# Sequence changes in a minibinder against a clostridial glycosyl transferase

The target is a glycosyl transferase from Clostridia, possibly a single domain of it.

Target sequence: MIGNKFNLATVRKYKEKLDNLGSMVNDLLYGIGLQKINKEDKEILIRSFDNVVKLSGMYNDVAEQVISNKQIITNDPQKYIGDNLSNACTLTEMVYNKYKHLSRFGK

Starting binder sequence: SIQIRIVRLLYRFAKVLGLIPPDDDDDDDDITEEDARLLLKLLRNSDSVSSSEKARLKKKFPFLIAVFEKIGISVD

Predicted starting complex, target first:
Amino acid sequence: MIGNKFNLATVRKYKEKLDNLGSMVNDLLYGIGLQKINKEDKEILIRSFDNVVKLSGMYNDVAEQVISNKQIITNDPQKYIGDNLSNACTLTEMVYNKYKHLSRFGK
Amino acid sequence: SIQIRIVRLLYRFAKVLGLIPPDDDDDDDDITEEDARLLLKLLRNSDSVSSSEKARLKKKFPFLIAVFEKIGISVD
């Protein structure tokens, strides 16, 4: 069952982290602009993207297991998702904090 | 749903990285639950997604599928 592998409060926290991550990426794209972000910082964003790809795969594995087997088999999927999400947030925030003063959406 | 949120995030990341043209959000607004499920399934295990499903995803999300191909996902 999902409840044996995931805590509801933690999953809701992940939703909030995903929304915040999305907000920073949206501001980097539309508020600041691609042309202002240097190559080194784009490489940091590629690493963050890789973390999002990894957490995405785990969410899909869990969904597939629940649909197919009615049970989650993966060991500690919540930690895997959380670690990758934390890394993605940290990497994106590091770049975002450097450029956020250039955003047309705020100071 | 969380799967749709993740797919939208991947799309926007690809845009900020210059892998997808920075157009408006029209493509990612048209993502269904089934689209999101198939895209994430393709990303995790491309062999488990049928050729007809891959062809449909390529038609609907050509830029995102091209990104998947660039990072080594089999899309054929």

All structures and effects on binding described here come from computed models of the complex, not from measurements.

## Lys41→His

The first variant replaces Lys41 in binder helix 2 with histidine. The starting design has no reliable placement on the target, so the lysine has no assignable partners. Predicted binding is essentially unchanged, and the starting design is kept. His41 only grazes target Asn60, probably too lightly to matter.

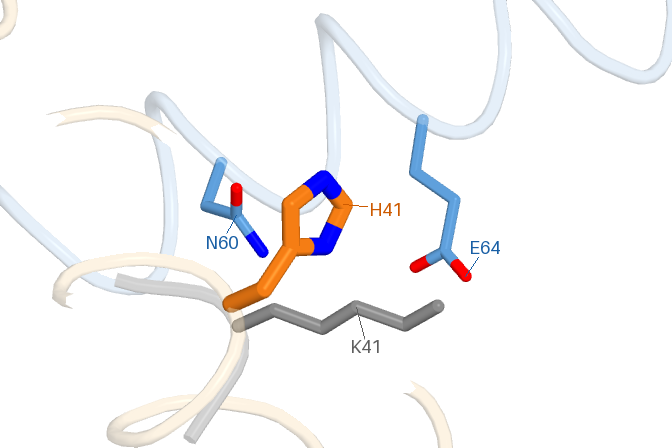
Lys41→His near target Asn60 and Glu64, with the old side chain in gray, the new one in orange and target residues in blue. Here and below, any dashes link polar atoms that lie close in one sampled model; the discussion ignores those that don't recur across predictions.

## Leu40→Tyr

Leu40, also in binder helix 2 and without defined contacts, becomes tyrosine. The change is predicted to impair binding and is dropped. The binder's placement remains uncertain, so contacts cannot show whether the ring's bulk or its hydroxyl is responsible.

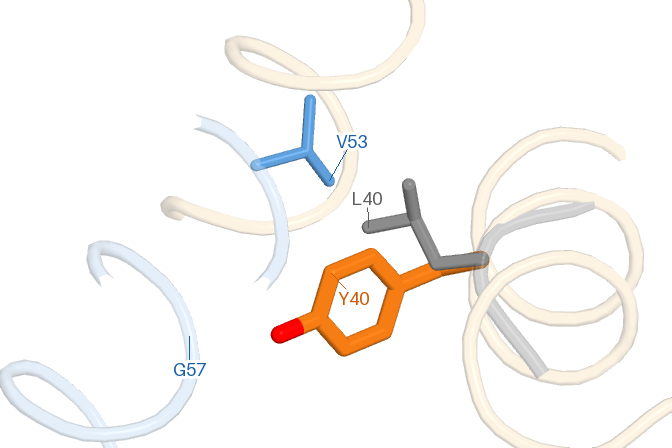
Leu40→Tyr near target Val53 and Gly57, with the old binder superimposed on the new pose.

## Phe13→Val

In binder helix 1, Phe13, which has no established partners, gives way to valine. This variant is predicted to bind more weakly than the starting design. No dependable binding mode emerges. Valine offers less nonpolar surface and its β-branched side chain suits helices poorly, either of which could contribute.

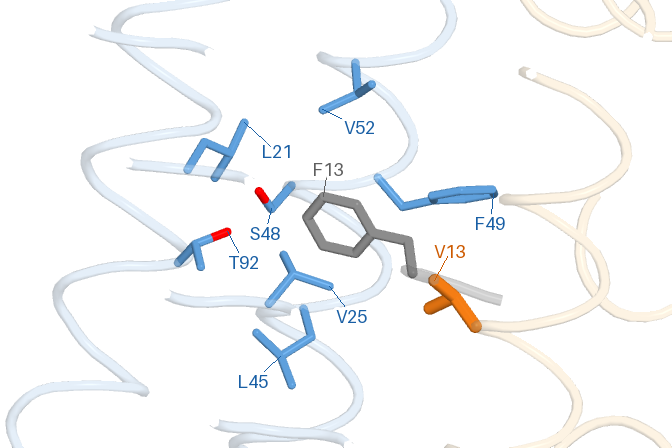
Phe13→Val among target residues including Val25, Phe49 and Val52.

## Ile2→Leu

Ile2, at the start of binder helix 1 and likewise lacking assigned contacts, is exchanged for its isomer leucine. The change is expected neither to help nor to hurt, and it is not retained. Leu2 brushes target Tyr59, which apparently adds little.

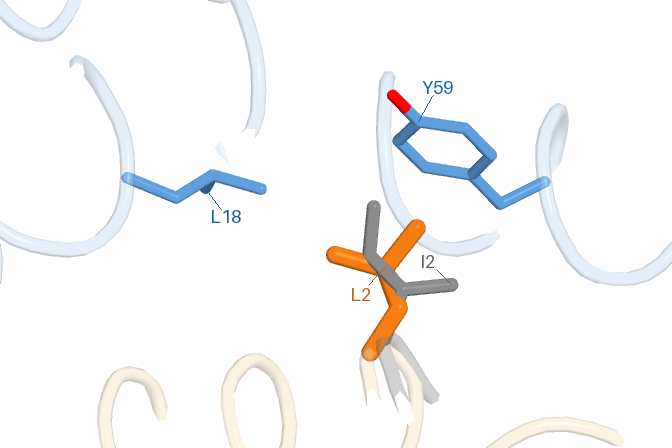
Ile2→Leu beside target Leu18 and Tyr59.

## Ala14→Glu

Glutamate replaces Ala14, a residue of binder helix 1 with no known target partner. This is predicted to destabilize the complex, so alanine stays. The variant adds bulk and negative charge, but its position on the target is too uncertain to explain the loss.

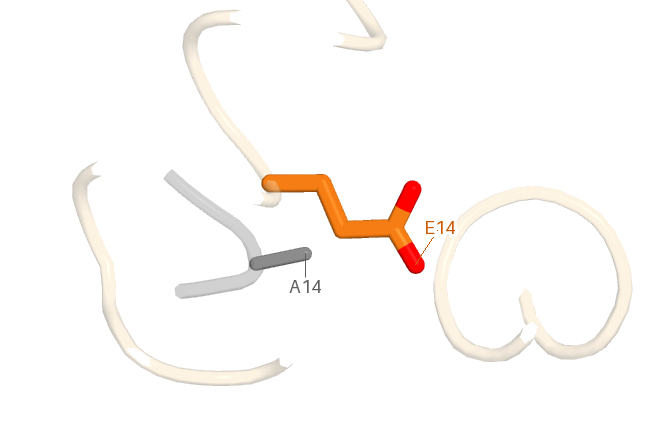
Ala14→Glu, with no target residue near enough to be drawn.

## Arg12→Lys and Val16→Arg

Two residues a turn apart in binder helix 1, neither with defined contacts, change together: Arg12 to lysine and Val16 to arginine. The pair is predicted to weaken binding and is discarded. The binder still finds no clear position. Trading a small nonpolar side chain for a long charged one is the more drastic change, but the two effects cannot be separated.

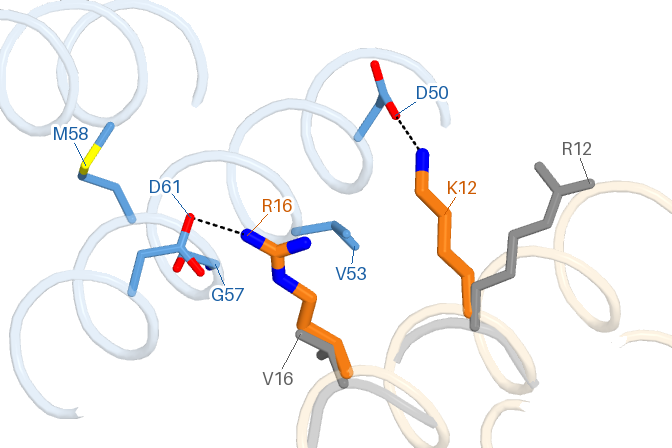
Arg12→Lys and Val16→Arg with target residues including Asp50, Val53 and Asp61, the old binder overlaid on the new pose.

## Ala14→Ser and Lys41→Arg

This variant puts serine in place of Ala14 in binder helix 1 and arginine in place of Lys41 in helix 2, neither of which has established partners. Predicted binding stays about level with the starting design, which remains the best design so far. The placement is still unresolved. Both changes are chemically mild, adding a hydroxyl at one site and preserving charge at the other, which may be why little happens.

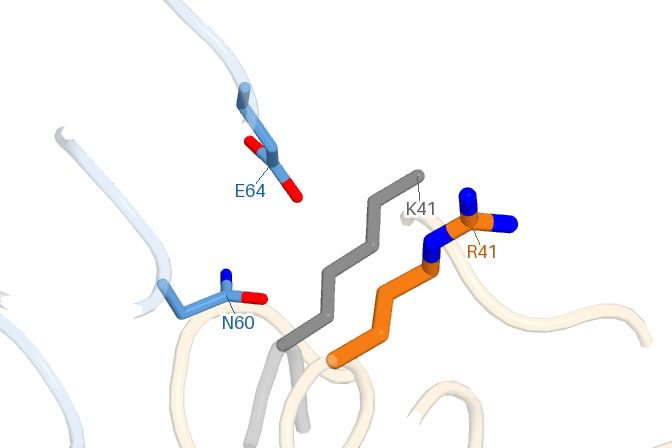
Lys41→Arg near target Asn60 and Glu64.

## Arg5→Trp and Leu17→Phe

Aromatic side chains enter near both ends of binder helix 1, tryptophan for Arg5 and phenylalanine for Leu17, at positions with no assignable contacts. Together they are expected to hurt binding, and neither is kept. The model gives no trustworthy interface to explain this, though added aromatic surface is evidently not sufficient to anchor the helix.

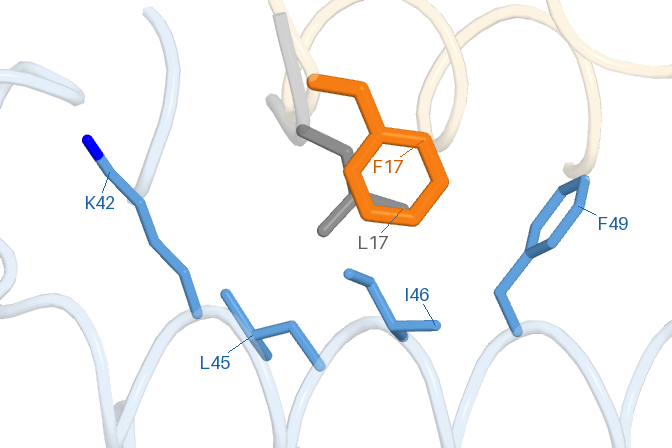
Leu17→Phe beside target Lys42, Leu45, Ile46 and Phe49.

## Phe13→His

Binder Phe13, still without defined partners in helix 1, now becomes histidine. Relative to the starting design, the change is predicted to impair binding, and the binding mode stays undetermined. Histidine and valine are both smaller than phenylalanine, so a loss of nonpolar surface could account for both results.

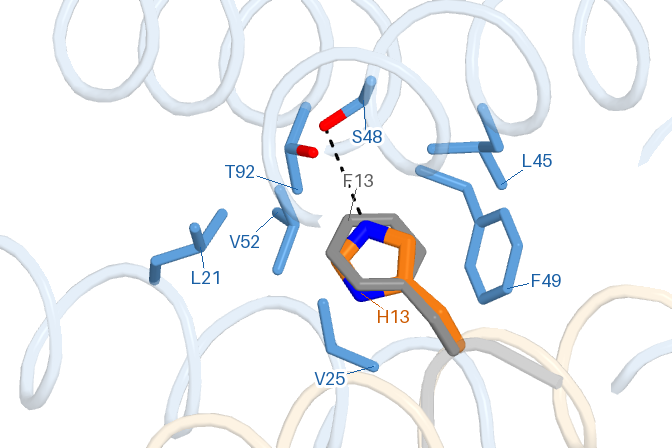
Phe13→His among target residues including Val25, Ser48 and Phe49.

## Phe13→Met and Pro22→Ala

Methionine replaces Phe13 in binder helix 1, and alanine replaces Pro22 in the following loop. Neither old residue has reliable contacts. The variant is predicted to bind more tightly and becomes the best design so far, carrying both changes forward.

The binder now has a defined position. Met13 rests against target Val25, Ser48, Phe49 and Val52, a largely nonpolar patch formed by helical residues, while Ala22 just reaches target Leu29 and Leu34. A long, flexible hydrophobic chain may fit this patch better than a rigid ring. Removing the proline may also relax the loop, however, so neither change can take the credit alone.

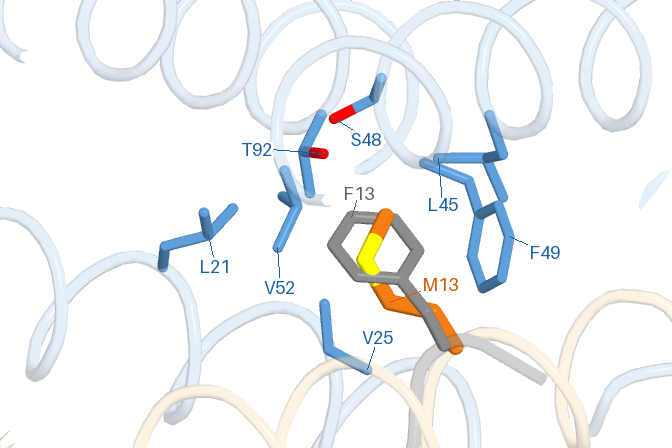
Phe13→Met with target residues including Val25, Ser48, Phe49 and Val52.

## Leu9→Lys and Ala22→Val

Leu9 in binder helix 1, which lies against target Leu21, Val25 and Val52, becomes lysine. Binder Ala22, in glancing contact with target Leu29 and Leu34, becomes valine. The combination is predicted to destabilize the complex severely and is dropped. The binder loses its defined placement. A likely cause is the cost of burying a charge among three aliphatic side chains, although the bulkier loop residue may contribute.

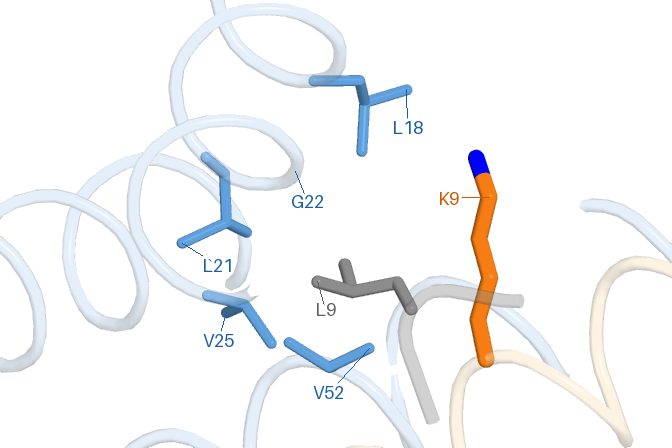
Leu9→Lys among target Leu18, Leu21, Gly22, Val25 and Val52.

## Ile6→Leu and Ile71→Met

Ile6 in binder helix 1, which contacts target Leu18, Leu55 and Ser56, changes to leucine. Ile71 in binder helix 4, which has no persistent target contact, changes to methionine. These changes are predicted to strengthen binding greatly, and both enter the best design so far.

Leu6 keeps target Leu18 and Ser56 and meets Tyr59 in place of Leu55. Met71 reaches target Phe49 and Val53. Binder helix 2 also gains contacts, with Leu40 against target Asn60 and Lys41 against target Glu64. Both changes remove a β-branch while staying hydrophobic, which may let several helices settle against the target together. Their individual shares are unknown.

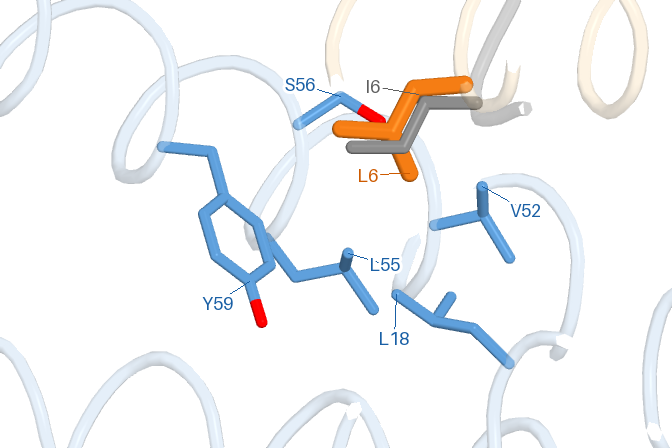
Ile6→Leu beside target Leu18, Val52, Leu55, Ser56 and Tyr59.

## Arg5→Met and Arg12→Met

Two arginines in binder helix 1 become methionine. Arg5 forms a salt bridge with target Asp19, while Arg12 hydrogen-bonds to target Asn26 and leans on Leu29. The variant is predicted to bind about as well as the best design so far, which keeps its arginines. Met5 lies against target Lys15 and Leu18, and Met12 against target Asn26 and Leu29. New packing may offset the lost polar interactions, or those may be worth little in competition with water.

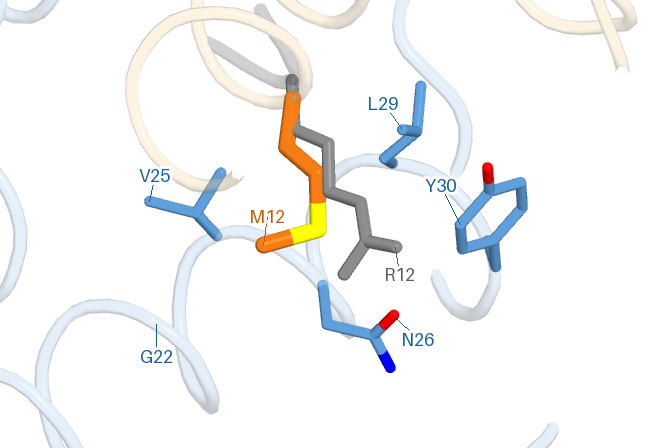
Arg12→Met near target residues including Asn26 and Leu29.

## Arg12→Met

Here binder Arg12 alone becomes methionine, removing the side chain that bonds to target Asn26 and touches Leu29. Again no appreciable change in binding is predicted, and the arginine is retained. Met12 now contacts target Val25 and Asn26. The hydrogen bond thus appears replaceable by packing, and comparison with the preceding variant suggests the same of the salt bridge made by binder Arg5.

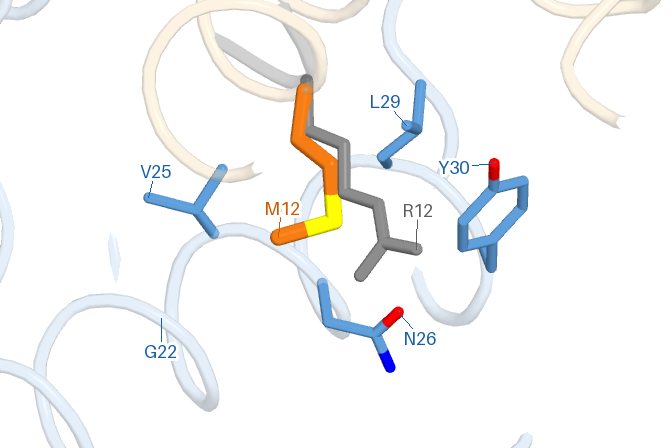
Arg12→Met with target Gly22, Val25, Asn26, Leu29 and Tyr30.

## Leu6→Ile and Met13→Phe

Two positions in binder helix 1 return to their starting residues, isoleucine at 6 and phenylalanine at 13. Beforehand, Leu6 touches target Leu18, Ser56 and Tyr59, and Met13 touches target Val25, Ser48, Phe49 and Val52. The variant is predicted to bind far more weakly and is set aside.

Ile6 has the same partners as the leucine, whereas Phe13 exchanges target Val52 for Leu45. In helix 2, binder Leu40 and Lys41 lose their contacts with target Asn60 and Glu64. Since both new residues are hydrophobic, shape is the probable issue: one or both may shift the binder enough to loosen helix 2.

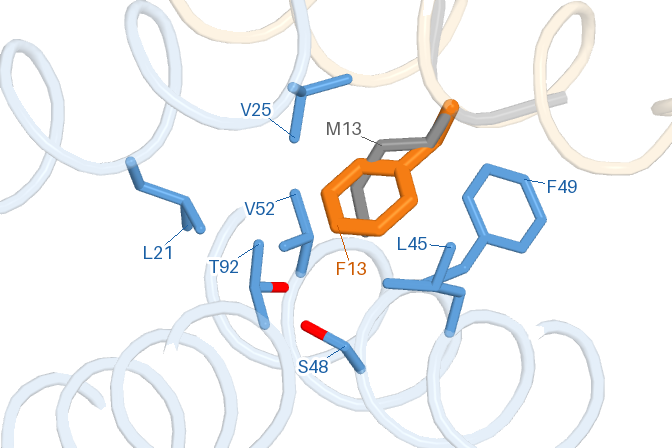
Met13→Phe among target residues including Val25, Leu45, Phe49 and Val52.

## Leu6→Ser and Leu10→Tyr

Serine replaces binder Leu6, which sits against target Leu18, Ser56 and Tyr59. One turn along helix 1, tyrosine replaces Leu10, which covers target Phe49, Val52 and Val53. The pair is expected to hurt binding badly, so both leucines stay. The binder can no longer be placed reliably. Serine plausibly leaves a gap, and tyrosine may crowd a nonpolar patch with a large, polar-tipped ring, but neither effect is isolated.

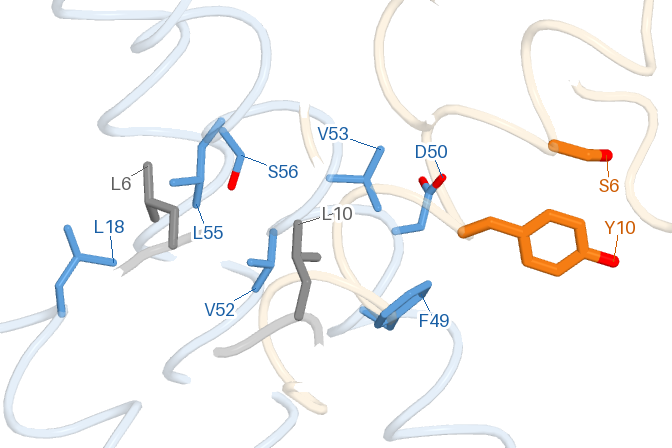
Leu6→Ser and Leu10→Tyr near target residues including Leu18, Phe49, Val52 and Val53, with the variant superimposed on the earlier design's pose.

## Glu53→Asp

Glu53 in binder helix 3, which makes no lasting contact with the target, is shortened to aspartate. The change is predicted to improve binding and joins the best design so far.

Asp53 has no consistent target partner either, but contacts appear in and just after binder helix 2. Leu43 meets target Gly57, Arg44 lies against target Met58, and Asn45 hydrogen-bonds to target Asp61. The effect seems indirect, perhaps a small adjustment of the binder's fold, and the contacts do not reveal how it arises.

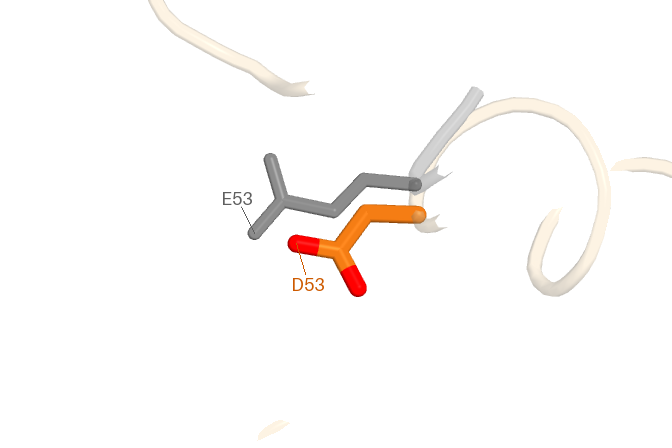
Glu53→Asp, with no target residue within drawing distance.

## Met13→Ser and Lys15→Val

In binder helix 1, Met13, set against target Val25, Ser48, Phe49 and Val52, becomes serine. Binder Lys15, which rests on target Leu29, becomes valine. The changes are predicted to weaken binding sharply and are not adopted. No well-defined complex remains. Serine is probably too short and polar to cover the methionine's patch, consistent with the earlier losses for valine and histidine there. Valine at position 15 may also cost reach or helix stability.

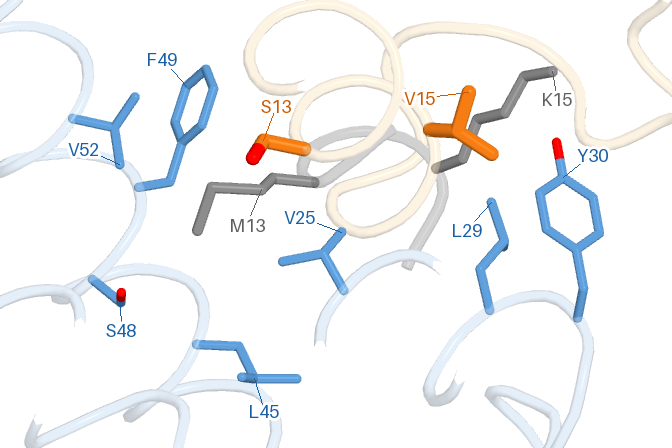
Met13→Ser and Lys15→Val near target residues including Val25, Leu29, Phe49 and Val52.

## The final design and what the predictions favor

The best design overall carries Ile6→Leu, Phe13→Met, Pro22→Ala, Glu53→Asp and Ile71→Met. It is predicted to bind far more tightly than the starting design, through a confidently modelled interface.

Final binder sequence: SIQIRLVRLLYRMAKVLGLIPADDDDDDDDITEEDARLLLKLLRNSDSVSSSDKARLKKKFPFLIAVFEKMGISVD

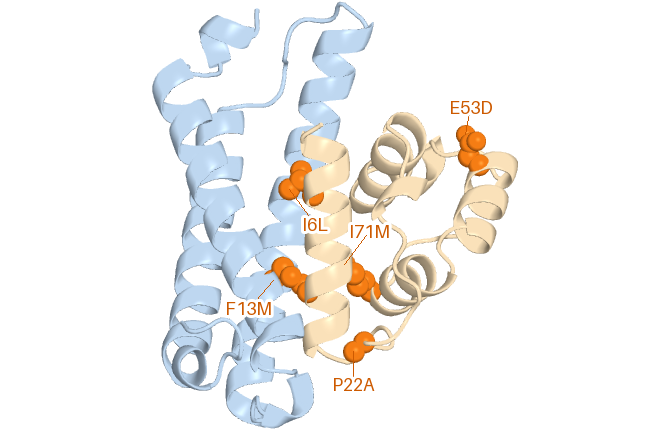
The final complex, with the target in pale blue, the binder in pale orange and side chains that differ from the start as orange spheres.

The predictions favor a binder helix with a continuous nonpolar face. Binder Leu6, Leu9, Leu10 and Met13 cover a target surface that includes Leu18, Leu21, Val25, Phe49, Val52, Val53 and Tyr59. Binder Val16 extends this face to target Leu28 and Leu29, and Leu17 to target Lys42, Leu45, Ile46 and Phe49. From helix 4, binder Val67 meets target Phe49, and Met71 now rests on target Val53. The preferred set is leucine at binder positions 6, 9 and 10 with methionine at 13 and 71, although the evidence comes mostly from paired changes.

Beside this core, the models favor positive and polar side chains facing the target's acidic residues. Binder Arg37 and Lys41 form salt bridges with target Glu64, while Arg44 pairs with target Asp61 and Asn45 hydrogen-bonds to it. Binder Leu40 and Leu43 add packing, and fuller engagement of helix 2 accompanies tighter predicted binding. Binder positions 5 and 12 are more permissive, accepting either arginine or methionine.

The predictions disfavor variants that put charged or small polar residues into the nonpolar face, as well as those that introduce aromatic rings at binder positions 5, 10, 13, 17 or 40. Of those rings, only Tyr40 and His13 are tested alone. Hydrophobicity by itself does not appear sufficient, and the modelled target is best matched by leucine and methionine side chains shaped to let the neighboring binder helices reach it too.